# A nanobody against a Stenotrophomonas head-tail joining protein

The target is the head-tail joining protein of Stenotrophomonas, possibly a single domain of it: MSDADMAFADLHVDLFEVFGRDGTVRRGSADAVPVRVVIEQGVERYGTNGEVVATVTVLSFMSSQWVPSAGDVVAVGAWIKKVEVLDSDDGFVAKAVMYG

The starting nanobody, numbered sequentially along its chain: EVQLVESGGGLVQPGGSLRLSCAASGRTFSLDSMGWFRQAPGQEREFVALIDLDEGLTDYSDSAKGRFTISRDNAKNTVYLQMNSLKPEDTGVYFCAANEPGGVDPQYWGQGTQVTVSS

Predicted starting complex, target first:
Amino acid sequence: MSDADMAFADLHVDLFEVFGRDGTVRRGSADAVPVRVVIEQGVERYGTNGEVVATVTVLSFMSSQWVPSAGDVVAVGAWIKKVEVLDSDDGFVAKAVMYG
Amino acid sequence: EVQLVESGGGLVQPGGSLRLSCAASGRTFSLDSMGWFRQAPGQEREFVALIDLDEGLTDYSDSAKGRFTISRDNAKNTVYLQMNSLKPEDTGVYFCAANEPGGVDPQYWGQGTQVTVSS
């Protein structure tokens, strides 16, 4: 592991500490696991002509803590939603599009 | 505007049961979730149970899991908390809370209903 890789990982942990919220995630019938997530609401998705075709909620996870899959249930405060699809995972941050 | 009115609190012996109700009125079609929080004297309000009003997904605190069940009656805009195997540490004021899709933290609160678990 390079020094640059360690510094990049540390930056992501710091950003989750600043912008994240504590919650839980559960998969199937398994017990809920504590997680810290960043919630982005109102994220616009664009079509081929640059028009907005959807507005979604995206949850970011630290990939070392959790990699979301369709059907995972996330609860934060009074907010509870199901993962629709894994959007991306760059090895540090995994992002999921949420239902609703 | 949404109003929440709790009922069903009372005095009960350890091991007993109570069923709390929370009736929502007003712009209830805009609600995304409803749930229950509780507060003992001198302590912060703590999460108990939550239900999503679309799919019916539920979440419980560790202390509630296995003993409490949240449910809803969409026709009556009402949620319920069935509390079984009550313990003295469950004593407190139970607040109904509700949220709209744009928020993570509760936007609406009821007045609370007292639950006392004592021999």

All structures and effects on binding here are computed, not measured.

## CDR1 and CDR2 beside target A78 and I80

Step 1 makes the replacement S33->F in the starting design, which is the first template (the best design so far). Predicted affinity falls sharply. The binder's S33 hydrogen-bonds to the backbone of target A78. Phenylalanine cannot, and its ring may crowd the site, although the variant has no reliable pose to confirm this.

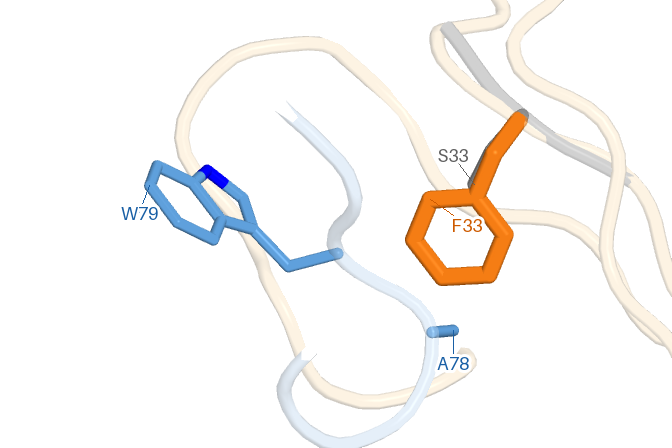
S33->F overlaid on the template's pose near target A78 and W79, with the old side chain gray, the new one orange and target residues blue. These views use one predicted model apiece and draw its polar contacts as dashes; the description keeps to bonds found in a majority of the models.

Step 2 pairs D52->P with T58->S, and the predicted change in binding is a large decrease. In the template, D52 grazes target I80 and K81, and the T58 backbone hydrogen-bonds to target R26. Proline might distort CDR2, but the pose becomes uncertain and neither replacement is tested alone.

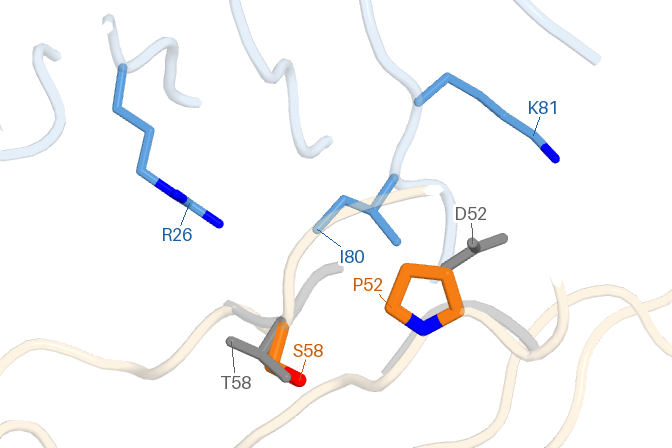
D52->P and T58->S overlaid on the template's pose near target R26, I80 and K81.

In step 3, the binder with L50->Y and D59->S is predicted to be much weaker. L50 sits against target A78, W79 and I80, and D59 against target A75. Tyrosine may be too bulky here, though no dependable pose emerges.

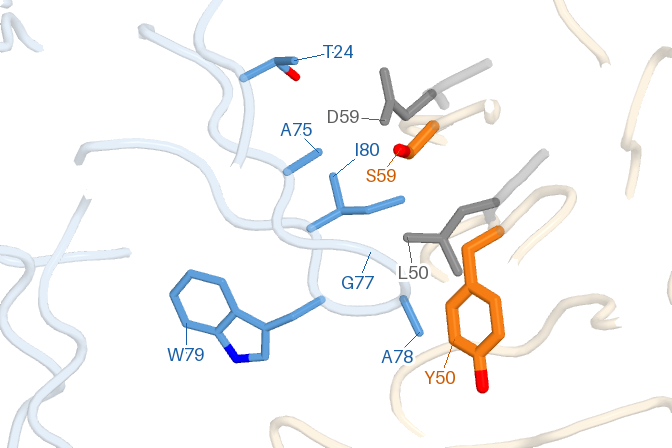
L50->Y and D59->S near target A75, A78, W79 and I80.

Step 4 tries L50->I, and predicted affinity diminishes. Isoleucine keeps target A78 and I80 but loses W79, while the binder's D59 gains a salt bridge to target R26. Branching closer to the backbone may fit less well in this setting.

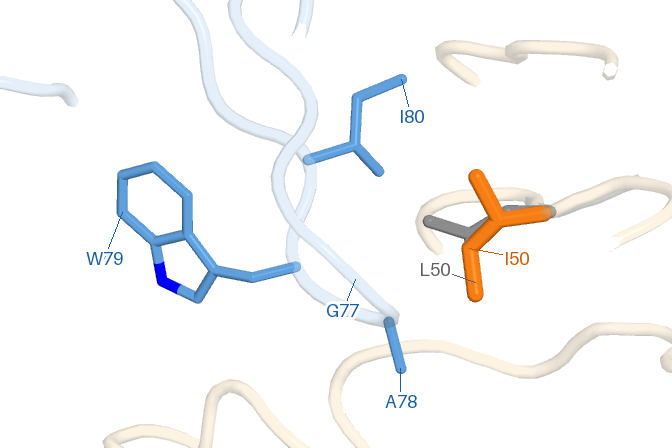
L50->I near target A78, W79 and I80.

Step 5 makes D52->S, and predicted binding increases. Aspartate only brushes target I80 and K81, and serine only I80, so contacts do not explain the gain. Perhaps a small neutral group is easier to shield from water than a charge without a salt bridge. This variant becomes the template.

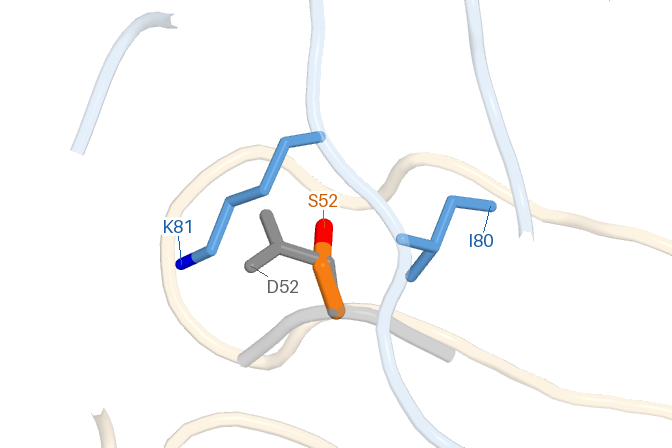
D52->S near target I80 and K81.

## CDR3 and its neighbouring loops around target W79

In step 6, the binder with D59->S and V104->I is predicted to be stronger. Like valine, I104 rests on target I39, V76 and W79 and hydrogen-bonds to A78, backbone to backbone. Its extra carbon may fill this hydrophobic patch better. S59 trades packing on target A75 for light contact with T24, A75 and I80. The credit cannot be divided, and both replacements enter the template.

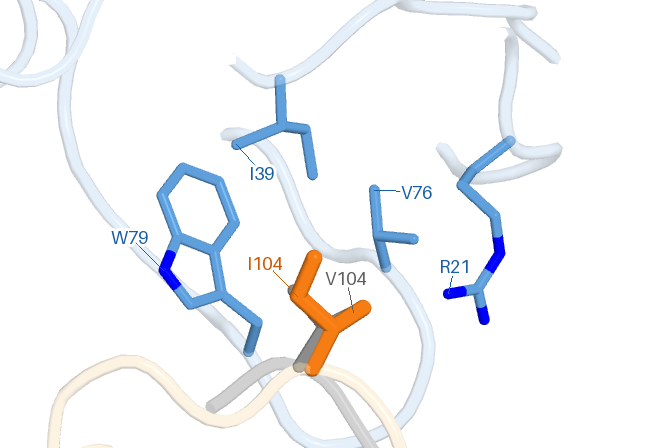
V104->I near target R21, I39, V76 and W79.

Step 7 combines S52->D, I104->L and D105->G, and predicted affinity drops steeply. The variant cannot be placed reliably. It undoes step 5, reshapes the side chain on the hydrophobic patch and removes the acid that pairs with target R21, any of which could contribute.

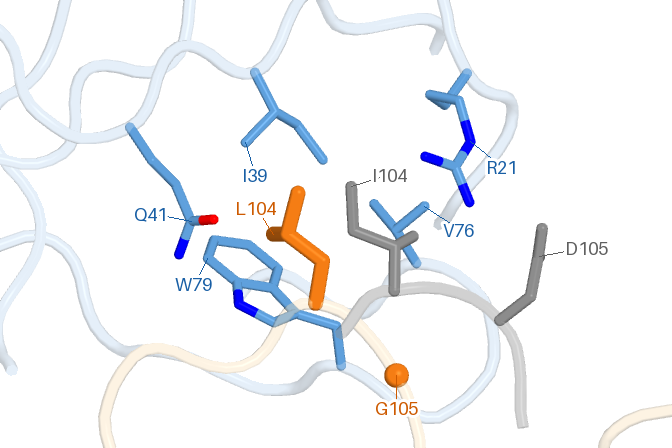
I104->L and D105->G near target R21, I39, V76 and W79.

Step 8 makes D32->P, S33->D and P106->R, giving a large decrease in predicted binding. In the template, D32 forms a salt bridge with target K81, S33 bonds to the target's A78 backbone, and P106 lies against A78. Losing that bridge and bringing charges close to A78 could both be costly, but there is no trustworthy pose to check.

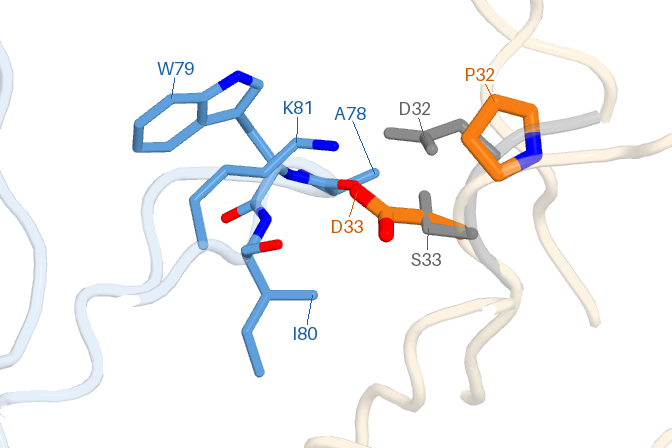
D32->P and S33->D overlaid on the template's pose near target A78, W79, I80 and K81.

Step 9 returns to L50->I on the current template, and the binder is again predicted to be weaker. Both side chains now contact only target A78 and I80, so losing W79 cannot be the general explanation. This time the binder's N99 stops packing on A78, suggesting that the shape at position 50 affects how CDR3 settles.

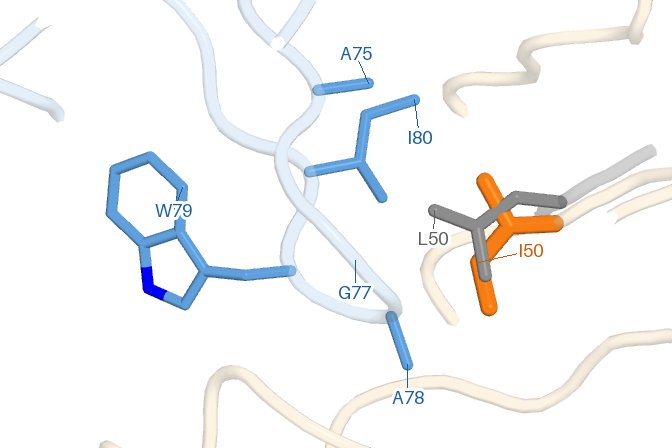
L50->I near target A78, W79 and I80.

Step 10 combines S33->G, I51->Y and G103->N, and predicted affinity declines. Glycine loses the hydrogen bond to target A78, Y51 loses a faint contact with target I80, and position 103 still only skims target W79. The binder's L50 and I104 gain contacts with W79, and its N99 bonds to A78, apparently without making up the loss.

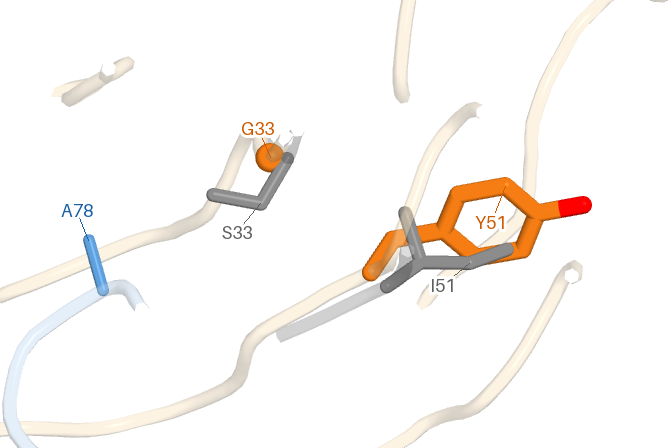
S33->G and I51->Y with target A78.

Step 11 makes L57->Y, G103->L and I104->W, and the predicted decrease in binding is large. L57 normally lies on target V73, I80 and K81, G103 at the edge of target W79, and I104 on the hydrophobic patch. The larger side chains may not fit, though the pose is too uncertain to say which.

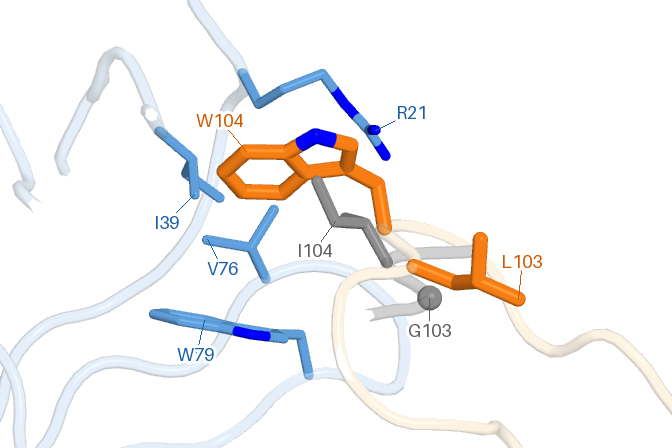
G103->L and I104->W overlaid on the template's pose near target I39, V76 and W79.

In step 12, the binder with G102->N and G103->S is predicted to be comparable to the template, which stays unchanged. The backbone hydrogen bond from position 102 to target Q41 fades to a light touch, and position 103 still grazes target W79. This stretch of CDR3 seems fairly tolerant.

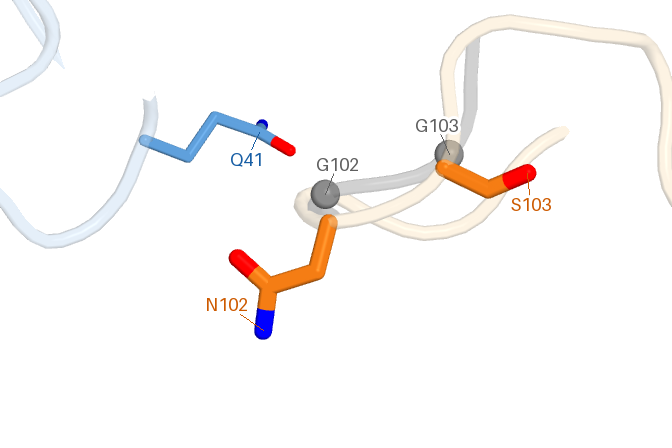
G102->N and G103->S with target Q41.

## Binder positions 50 and 59 against the target's strands

Step 13 combines S33->T, S59->W and G103->N, and predicted affinity is greatly diminished. W59 hydrogen-bonds to target T24 and spreads over T24, V25, R26, A32, V73, A75 and I80, far beyond serine's light contacts. However, T33 loses the bond to target A78, the binder's L50 leaves I80, and N103 still only brushes target W79. A broader footprint at one position may not repay disruption elsewhere.

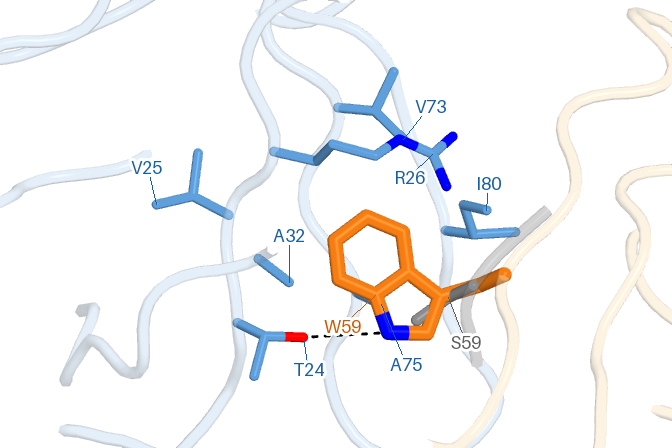
S59->W near target T24, V25, R26, V73, A75 and I80.

Step 14 makes D32->N, L50->A and G103->W, and predicted binding decreases. The salt bridge to target K81 becomes a hydrogen bond, A50 reaches target A78 but not I80, and W103 hardly engages target W79. Elsewhere contacts shift both ways: the binder's E55 gains a salt bridge to target K82, for example, while its I104 leaves target V76. The lost charge pair and thinner packing are both plausible causes.

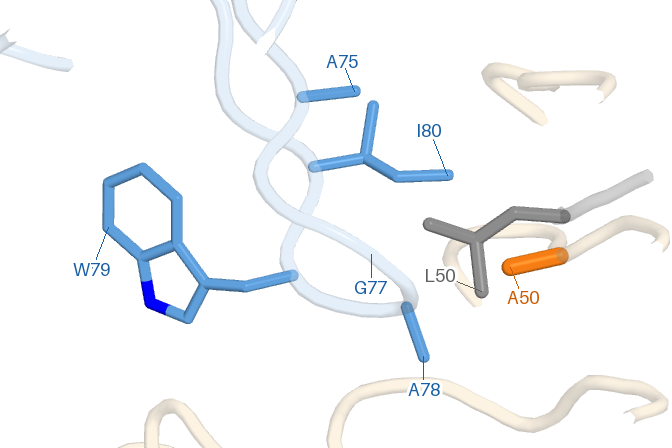
L50->A near target A75, A78, W79 and I80.

In step 15, the binder with S59->R is predicted to be weaker. Arginine packs against target A75 but gives up serine's light contacts with T24 and I80. A positive charge probably suits this largely nonpolar surface poorly, especially with target R26 nearby.

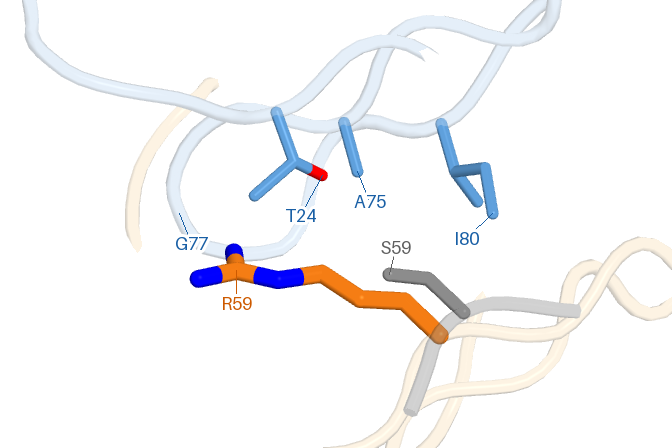
S59->R near target T24, A75 and I80.

Step 16 combines L50->V, T58->R and P106->T, and predicted affinity falls a long way. The replacements shorten the side chain on target A78 and I80, add a positive charge near target R26, and remove the proline against A78. With no convincing pose, their effects cannot be separated.

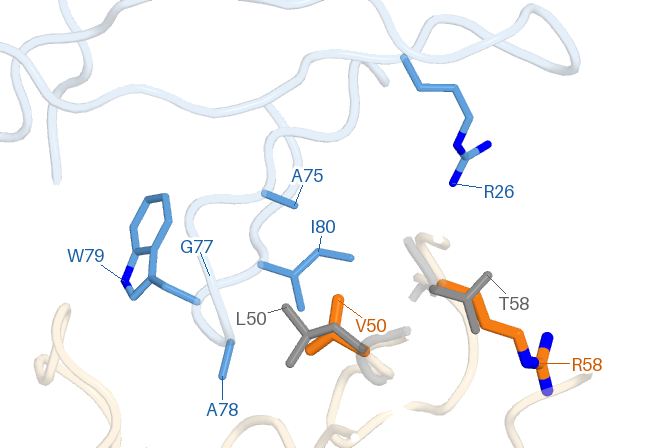
L50->V and T58->R near target R26, A78 and I80.

Step 17 makes L50->I, S59->M and G103->A, and predicted binding increases. Where serine made only glancing contact, flexible, nonpolar M59 lies across target T24, V25, R26, V73, V74 and A75. I50 keeps target A78 and I80, A103 skims target W79, and the binder's N99 gains a hydrogen bond to the A78 backbone. Since L50->I alone was unfavorable, methionine is a plausible source of the gain, but it is not isolated. All three replacements enter the template.

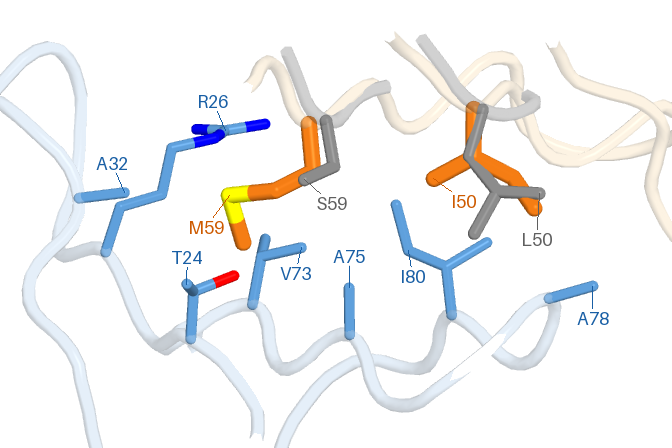
L50->I and S59->M near target T24, R26, V73, A75, A78 and I80.

In step 18, the binder with I50->M and E55->Y is predicted to be much weaker. M50 keeps target A78 but loses I80, and Y55 loses glutamate's faint contact with target K82. The binder's M59 also slips off target V74, while its I104 gains a backbone bond to target W79. Looser packing or the missing negative charge could be responsible.

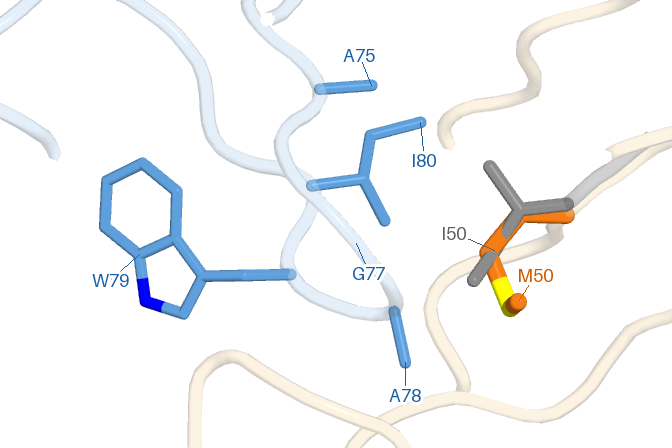
I50->M near target A75, A78 and I80.

Step 19 tries I50->S, and predicted affinity diminishes. Serine stays on target A78 and bonds to the G77 backbone, but loses I80. The binder's F37 and F47 gain packing on that target loop, while its N99 and I104 lose their hydrogen bonds to A78. A small polar residue seems to shift the fit at CDR3's expense.

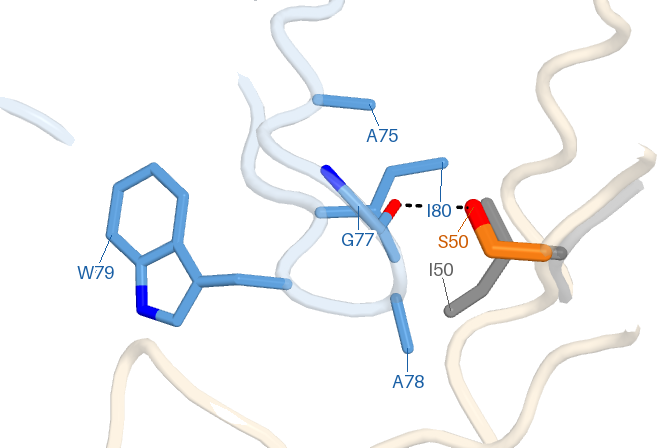
I50->S near target G77, A78 and I80.

## The whole interface

The best design is the template from step 17. It has a confidently modelled interface and is predicted to bind far better than the start, from which it differs by L50->I, D52->S, D59->M, G103->A and V104->I.

Its sequence: EVQLVESGGGLVQPGGSLRLSCAASGRTFSLDSMGWFRQAPGQEREFVAIISLDEGLTMYSDSAKGRFTISRDNAKNTVYLQMNSLKPEDTGVYFCAANEPGAIDPQYWGQGTQVTVSS

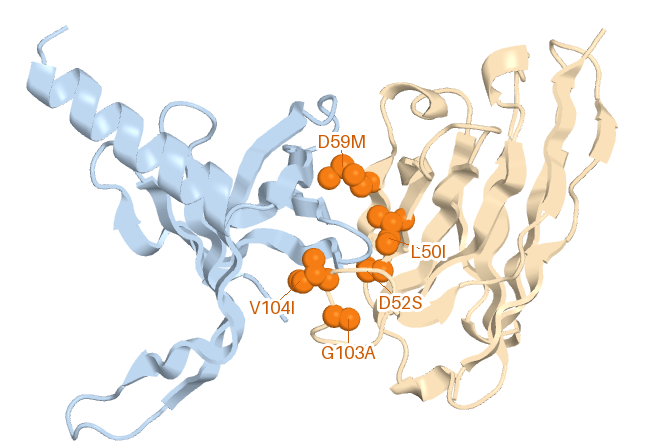
The final complex, with the target pale blue, the binder pale orange and side chains that differ from the start as orange spheres.

The predictions favor a binder that closes around target A78, with hydrogen bonds to its backbone from S33, N99 and I104, and P106 packed against it. Medium-sized nonpolar side chains carry the surrounding surface. These are leucine or isoleucine at binder position 50 and leucine at 57, both reaching target I80, methionine at 59 across the strands bearing target T24 and A75, and isoleucine at 104 on target I39, V76 and W79.

The favored design also keeps the acids D32 and D105 opposite target K81 and R21, and backbone bonds from T58 and G102 to target R26 and Q41. Serine is preferred to aspartate at binder position 52, while 102 and 103 seem to allow some variation.

The predictions argue against replacing the binder's S33, placing arginine at 59, or using a residue at 50 that loses target I80. Aromatic rings at 50, 57, 59 and 104 also appear only in variants predicted to be weaker, though always alongside other replacements, so that warning is less certain.